# Shaping a minibinder against Ribonuclease P protein component 2

The target is Ribonuclease P protein component 2: MADKPKTLPPTLREKKRYLAFEIISEKPLRFDAIVDAFWNALLTLLGELGTARTNVWFVKDAWDEKRQRGLVRCGHVQVENVRVALALITSIGGVRVIPHSLGVSGTMEGARKKFLGERTLKDFADET

The starting minibinder: QFSEEEEERRREIRKREYRAIFKFFLNRMRQLLKKAKEQGNDYAEYVRKFLRTFAKYSRKFDKLSDEELEELLREMLKFLRKKEELLNQ

A model of the two together, with the target as the first chain:
Amino acid sequence: MADKPKTLPPTLREKKRYLAFEIISEKPLRFDAIVDAFWNALLTLLGELGTARTNVWFVKDAWDEKRQRGLVRCGHVQVENVRVALALITSIGGVRVIPHSLGVSGTMEGARKKFLGERTLKDFADET
Amino acid sequence: QFSEEEEERRREIRKREYRAIFKFFLNRMRQLLKKAKEQGNDYAEYVRKFLRTFAKYSRKFDKLSDEELEELLREMLKFLRKKEELLNQ
């Protein structure tokens, strides 16, 4: 019985990408409000089917409320769609915003270090 | 901090993001035109006219205000969503 499917080679599987972003605004915004606005923008841009195809996942534990920076994961072919949806958001809860795409990484750790300013344990050890 | 340098940085970020959306929408309109032509759809010439109209803003882009850019992008999206729905029936 073939109850364990073969995995595709890495080059043939849908790869994930992490888009790092910042929400520039006069008032800090809650993660939940940003996520809701992001979903609405995706639906506006792509419709329901297109939104589902993005495989978007918002990384709650990467959200930095003070700096208003976070990560969103999506399929690698969907990065431009997700970036454009983010940029379409002009206000959240009556507060004017300027969404800013900081960059894209293939790993969460890479995105955190490169774009969110998070230090690794190695970084701390190098300072001692 | 909202120094003059920070305000300029924010304007540059906003303009760069709006330009990316504009180019993305133009590319979708070009794909829509291709699809309409392949289907022999009567809307192909209509799509081409609007694509030409919106593309003219490429040269003016840096001179448009934020409000004008936001209105332009909104109108482009409305056009795309409406015509993509008609062609995907």

All structures and binding outcomes here are computed predictions, not measurements.

## The first helix and its leading loop

Binder Arg10 rests against target Ile24 and Ile98, and binder Arg14 against that same Ile98. Can R10Y/R14Q be regarded as beneficial for engaging the target?

Prediction: Yes, and this mutant becomes the working design. Tyr10 keeps target Ile24 and Gln14 keeps Ile98. Binder Phe2 gains target Ile24 and Ser25, while binder Glu7 replaces Glu70 in a salt bridge with target Arg96. Uncharged side chains may suit these isoleucines better, though neither edit is tested alone.

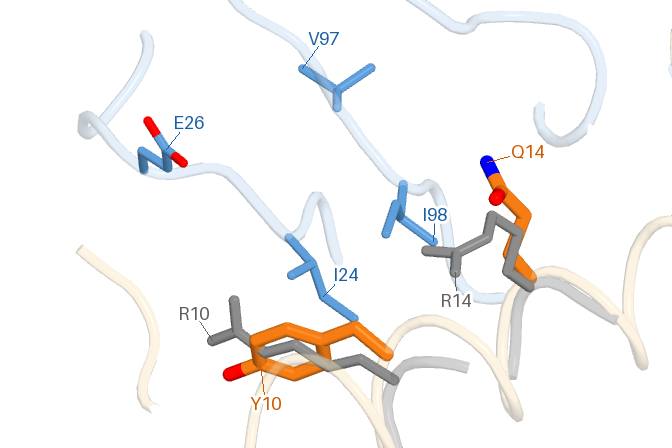
R10Y/R14Q, old side chains gray and new ones orange, with target Ile24, Glu26, Val97 and Ile98 in blue. Dashes in these pictures mark polar contacts in a single prediction; some don't hold up in repeat predictions, and the text doesn't count them.

Binder Glu6 has no lasting contact with the target. Would E6N tighten or loosen the grip?

Prediction: Loosen it, so Glu6 stays. Asn6 finds no partner either, leaving the contacts uninformative. Asparagine's low helix propensity may be responsible.

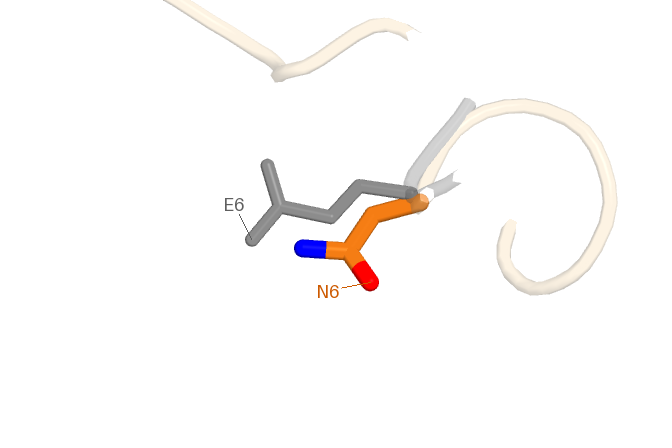
E6N, with no target residue close enough to draw.

Binder Tyr10 touches target Ile24, while binder Phe24 covers target Glu80, Asn81 and Val84. Does Y10L/F24V retain, exceed or fall short of the working design's binding?

Prediction: It falls far short. Leu10 still meets target Ile24, but Val24 keeps only Glu80, and other contacts shift. Lost bulk at binder position 24 is a plausible cause, though the edits are not separated.

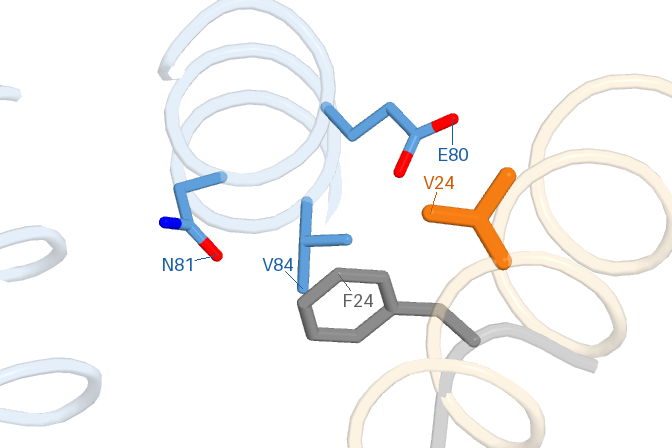
F24V beside target Glu80, Asn81 and Val84.

In the binder's leading loop, Phe2 lies across target Ile24, Ser25 and Glu26. Is F2R beneficial?

Prediction: No, it is inconsequential, and Phe2 remains. Arg2 hydrogen-bonds to the backbone of target Ser25, perhaps offsetting the loss of both the ring's packing and binder Glu7's salt bridge.

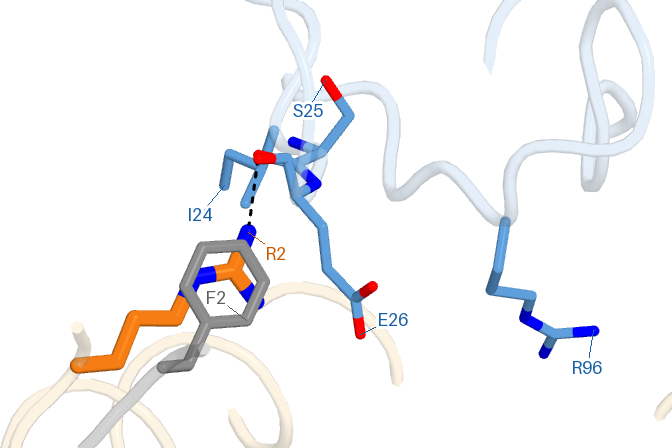
F2R with target Ile24, Ser25, Glu26 and Arg96.

Binder Phe2 covers that same stretch, and binder Ile21 sits against target Val84, Ala87 and Leu88. Would F2V/I21F tighten or loosen the grip?

Prediction: Loosen it greatly. No reliable bound arrangement emerges, so there are no new contacts to read. A ring at position 21 might crowd the target helix, but either edit could contribute.

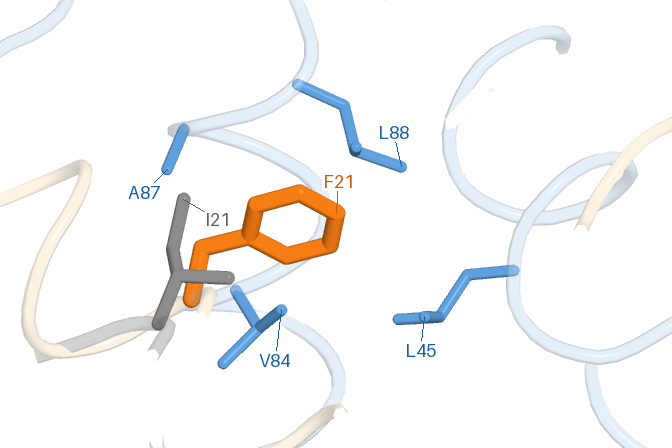
I21F with target Leu45, Val84, Ala87 and Leu88.

Binder Tyr10 still meets target Ile24, and binder Phe24 meets target Glu80, Asn81 and Val84. Does Y10L/F24Y match, beat or trail the working design?

Prediction: It roughly matches it and is not adopted. Leu10 reaches target Ile24 and Ile98. Tyr24 preserves the ring's contacts, adds target Leu45 and hydrogen-bonds to Asn81. Since both Y10L mutants differ only at position 24, valine looks responsible for the gap between them.

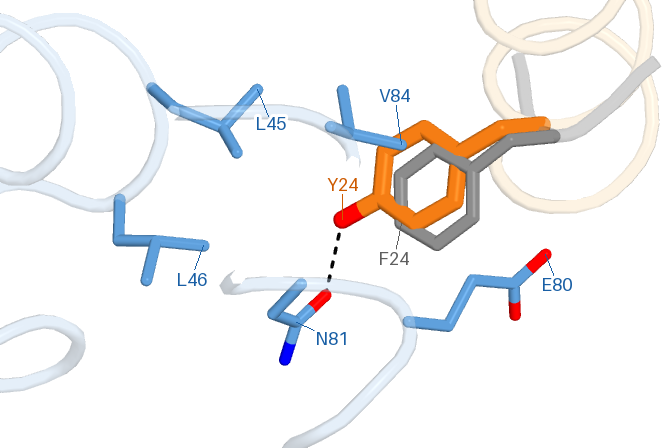
F24Y among target Leu45, Leu46, Glu80, Asn81 and Val84.

## Across the helical face

Binder Ile13 leans on target His100, and Leu77, in the binder's third helix, on target Leu45. Does I13T/L77G benefit engagement?

Prediction: No, it is strongly detrimental, and the binder cannot be placed with confidence. Both edits remove hydrophobic surface, and glycine may also destabilize the helix.

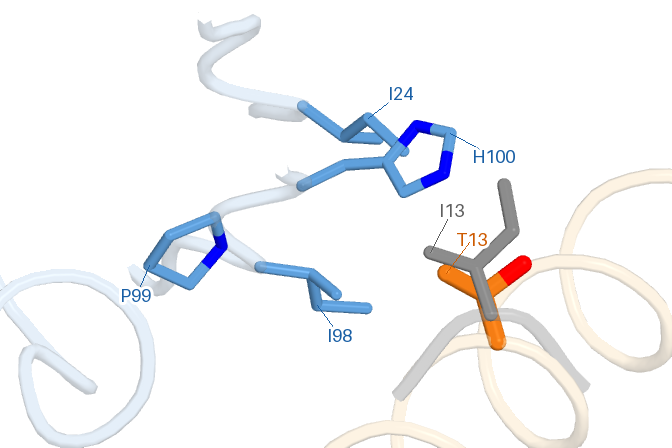
I13T near target Ile24, Ile98, Pro99 and His100.

In the binder's first helix, Ala20 has no consistent target partner and Arg28 only grazes target Asn81. Would A20F/R28M tighten or loosen the grip?

Prediction: Tighten it, and both edits carry forward. Phe20 settles against target Glu80, Arg83 and Val84, while Met28 makes no lasting contact. Binder Leu80 gains target Thr44 and Leu45 as binder Leu77 leaves Leu45. The new ring plausibly fills unused space, although its contribution is not isolated.

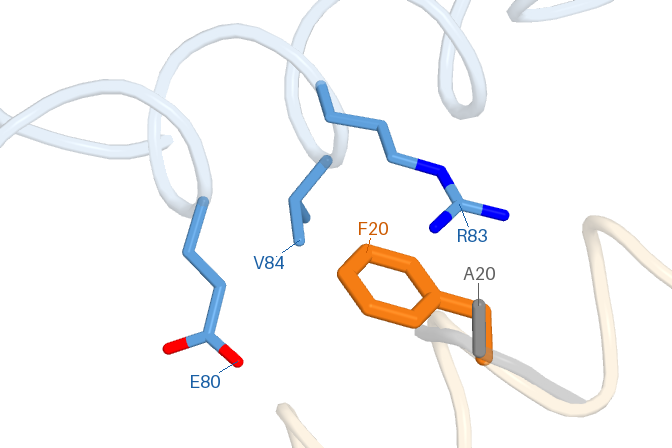
A20F against target Glu80, Arg83 and Val84.

Binder Glu7 sits near the similarly charged target Glu26, and binder Phe24 now touches target Glu80 and Val84. Does E7Q/F24I retain, exceed or fall short of the working design's binding?

Prediction: It retains it, and the working design stands. Gln7 has no regular partner, and the new isoleucine keeps both contacts. Binder Met28 gains target Leu45, but binder Phe20 loses target Glu80 and Val84, so gains and losses may cancel.

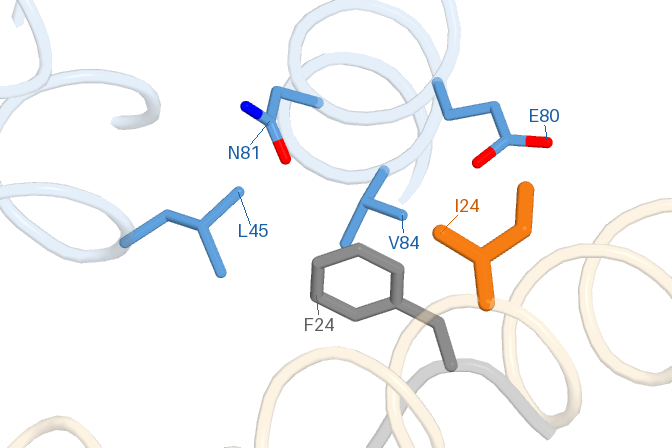
F24I with target Leu45, Glu80, Asn81 and Val84.

## The edges of the interface

Binder Gln1 brushes target Glu26, while Lys63, in the binder's second helix, has no stable target contact. Can Q1S/K63S be considered beneficial?

Prediction: No, it makes little difference and is left behind. Ser1 brushes the same residue and Ser63 remains unengaged, suggesting that neither position bears much load.

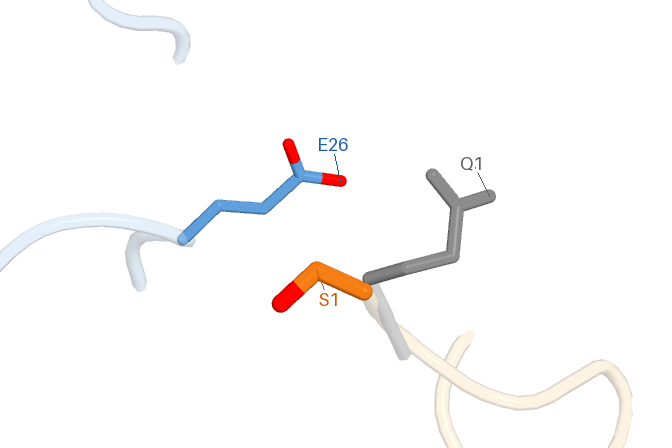
Q1S beside target Glu26.

Late in the binder's third helix, Glu84 just reaches target Gly47. Would E84D strengthen or weaken the hold?

Prediction: Neither, likely, so Glu84 stays. Asp84 skims target Leu43 and Gly47. Keeping the same charge at a marginal contact probably changes little.

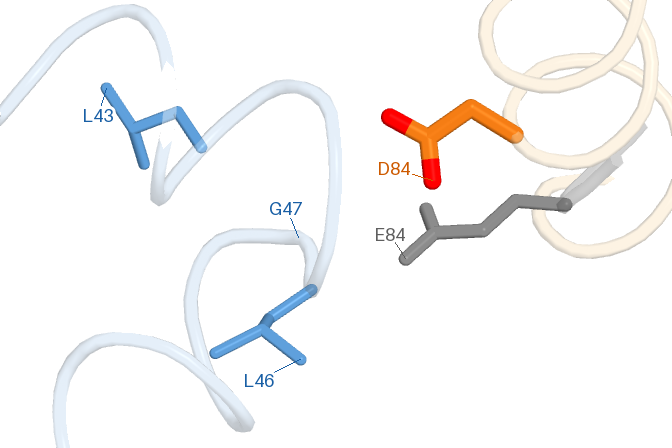
E84D near target Leu43, Leu46 and Gly47.

## The central patch and the helices around it

Binder Ile21 now rests on target Val84 and Ala87. Does I21A retain, exceed or fall short of the working design's binding?

Prediction: It exceeds it and is kept. Ala21 touches only target Val84, while binder Phe24 regains target Asn81. A small, helix-friendly residue may let the neighboring rings seat more comfortably.

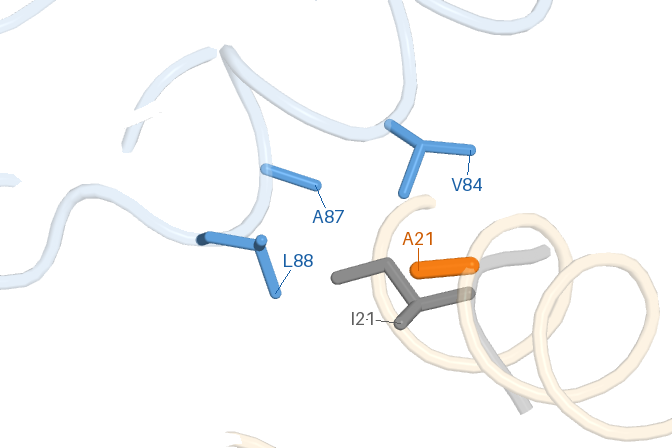
I21A facing target Val84, Ala87 and Leu88.

Tyr46, in the binder's second helix, makes no persistent target contact. Is Y46E beneficial for engagement?

Prediction: Yes, and it joins the working design. Glu46 has no target partner either, and binder Ala21 and Leu77 lose target Val84 and Leu88, respectively. The contacts do not explain the gain, which might reflect the binder's fold or overall charge.

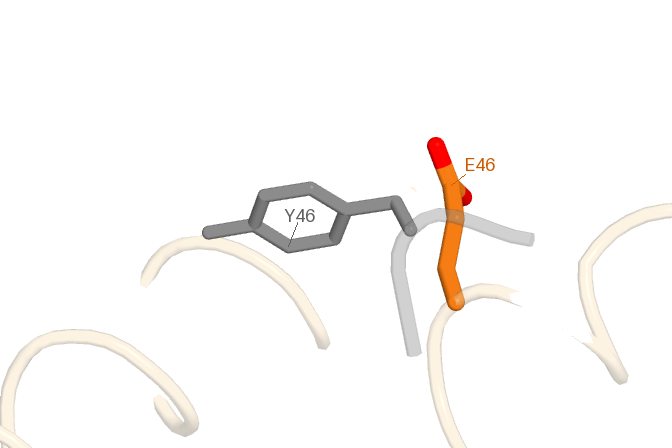
Y46E, with no target residue near enough to show.

Binder Gln1 grazes target Glu26, and Lys78, in the binder's third helix, has no regular target partner. Would Q1H/K78P tighten or loosen the grip?

Prediction: Loosen it sharply. Neither new residue gains a partner, while binder Phe24 loses target Leu45 and binder Leu80 loses target Thr44. Proline cannot donate a backbone hydrogen bond, so a distorted helix is a likely explanation, though K78P is not tested alone.

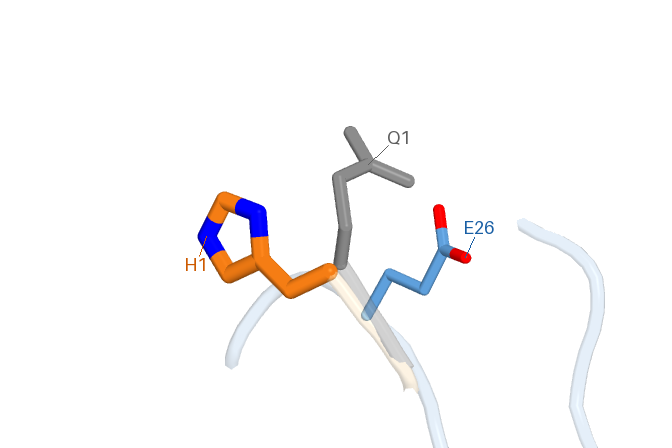
Q1H next to target Glu26.

Binder Phe24 now spans target Leu45, Glu80, Asn81 and Val84. Does F24V alone match, beat or trail the working design?

Prediction: It trails it. Val24 holds only target Glu80 and Val84. Despite some new contacts elsewhere, binder Phe25 loses target Val84 and Leu88, and binder Leu73 also loses Leu88. Valine seems too small for a site where the larger isoleucine and tyrosine are tolerated in earlier mutants.

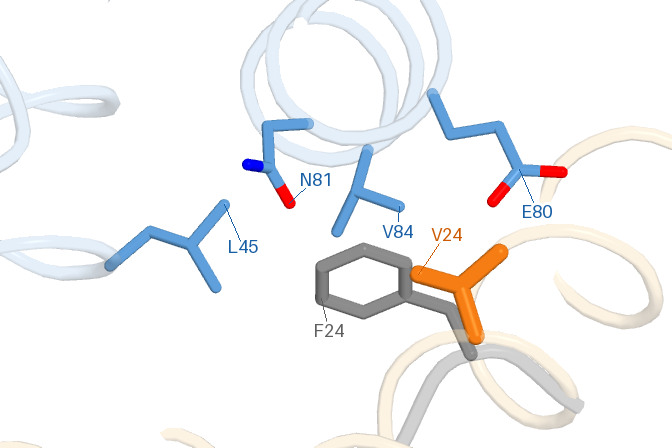
F24V with target Leu45, Glu80, Asn81 and Val84.

Binder Leu77 now makes only glancing contact with target Thr44. Does L77I help engagement?

Prediction: No, it is inconsequential, and Leu77 stays. Ile77 picks up target Leu88, but binder Phe25 loses that residue and binder Phe24 loses target Leu45. Packing appears to be redistributed without a net gain.

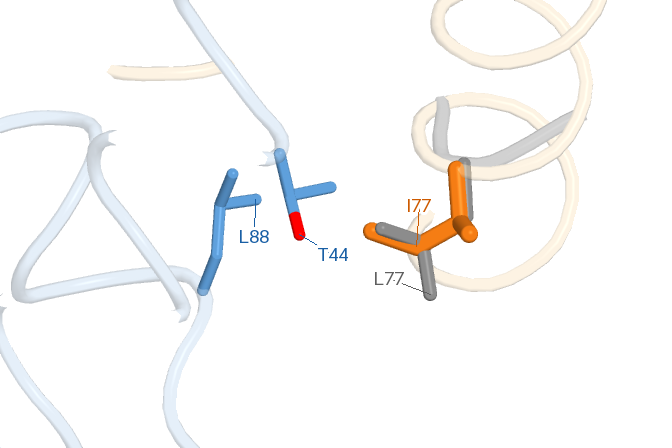
L77I near target Thr44 and Leu88.

Binder Gln1 still skims target Glu26, and binder Phe24 covers target Leu45, Glu80, Asn81 and Val84. Would Q1H/F24V tighten or loosen the grip?

Prediction: Loosen it. His1 stays marginal, Val24 gives up target Leu45 and Asn81, and binder Phe25 again loses packing. A new hydrogen bond from binder Lys83 to the backbone of target Leu45 apparently cannot compensate. The resemblance to F24V alone points to the valine.

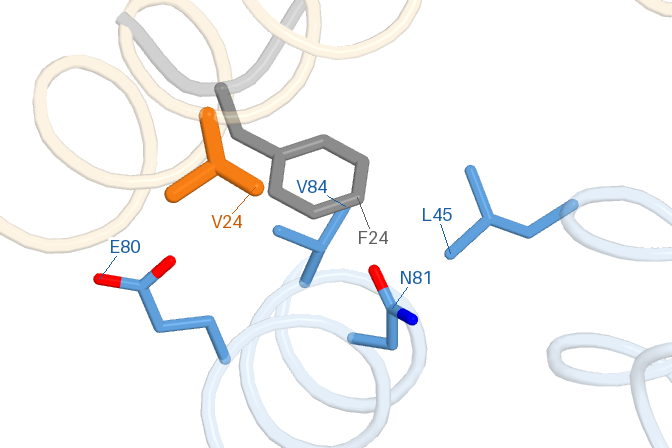
F24V in the Q1H/F24V mutant, with target Leu45, Glu80, Asn81 and Val84.

## The whole interface

The best design carries R10Y/R14Q/A20F/I21A/R28M/Y46E. It is predicted to bind far better than the starting minibinder, with a confidently modelled interface.

Its sequence: QFSEEEEERYREIQKREYRFAFKFFLNMMRQLLKKAKEQGNDYAEEVRKFLRTFAKYSRKFDKLSDEELEELLREMLKFLRKKEELLNQ

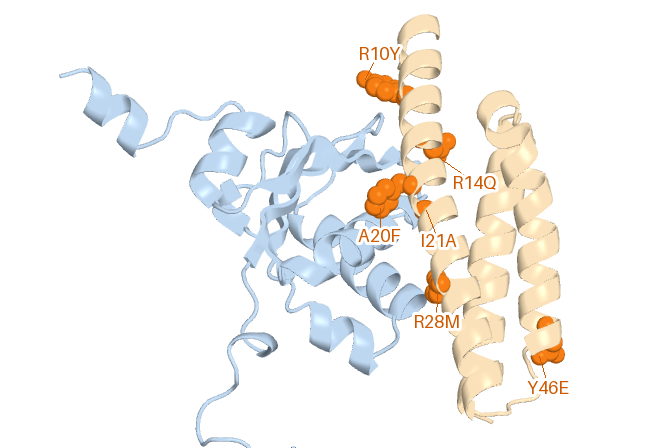
The final complex, with the target pale blue, the binder pale orange and side chains changed from the start as orange spheres.

The predictions favor a broad hydrophobic face against the target's helices. Binder Phe20, Phe24 and Phe25 together cover target Leu45, Glu80, Asn81, Arg83, Val84 and Leu88, supported by binder Leu73 and Leu80. Binder position 24 needs bulk: phenylalanine serves, and tyrosine and isoleucine are tolerated in paired edits. Position 21, among the rings, does best with alanine.

Along the target's strands and adjoining loop, the predictions favor uncharged packing, with binder Phe2, Tyr10, Ile13 and Gln14 around target Ile24, Ile98 and His100. Two binder glutamates supply polar anchors. Glu17 pairs with target Arg83 and hydrogen-bonds to the backbone of Ser101, while Glu7 pairs with target Arg96.

The predictions argue against valine at binder position 24 and, less certainly, a large ring at 21 or threonine at 13. They also discourage poor helix formers within the binder's helices, since every mutant introducing asparagine, glycine or proline there is computed to fare worse, even when that residue has no lasting target contact.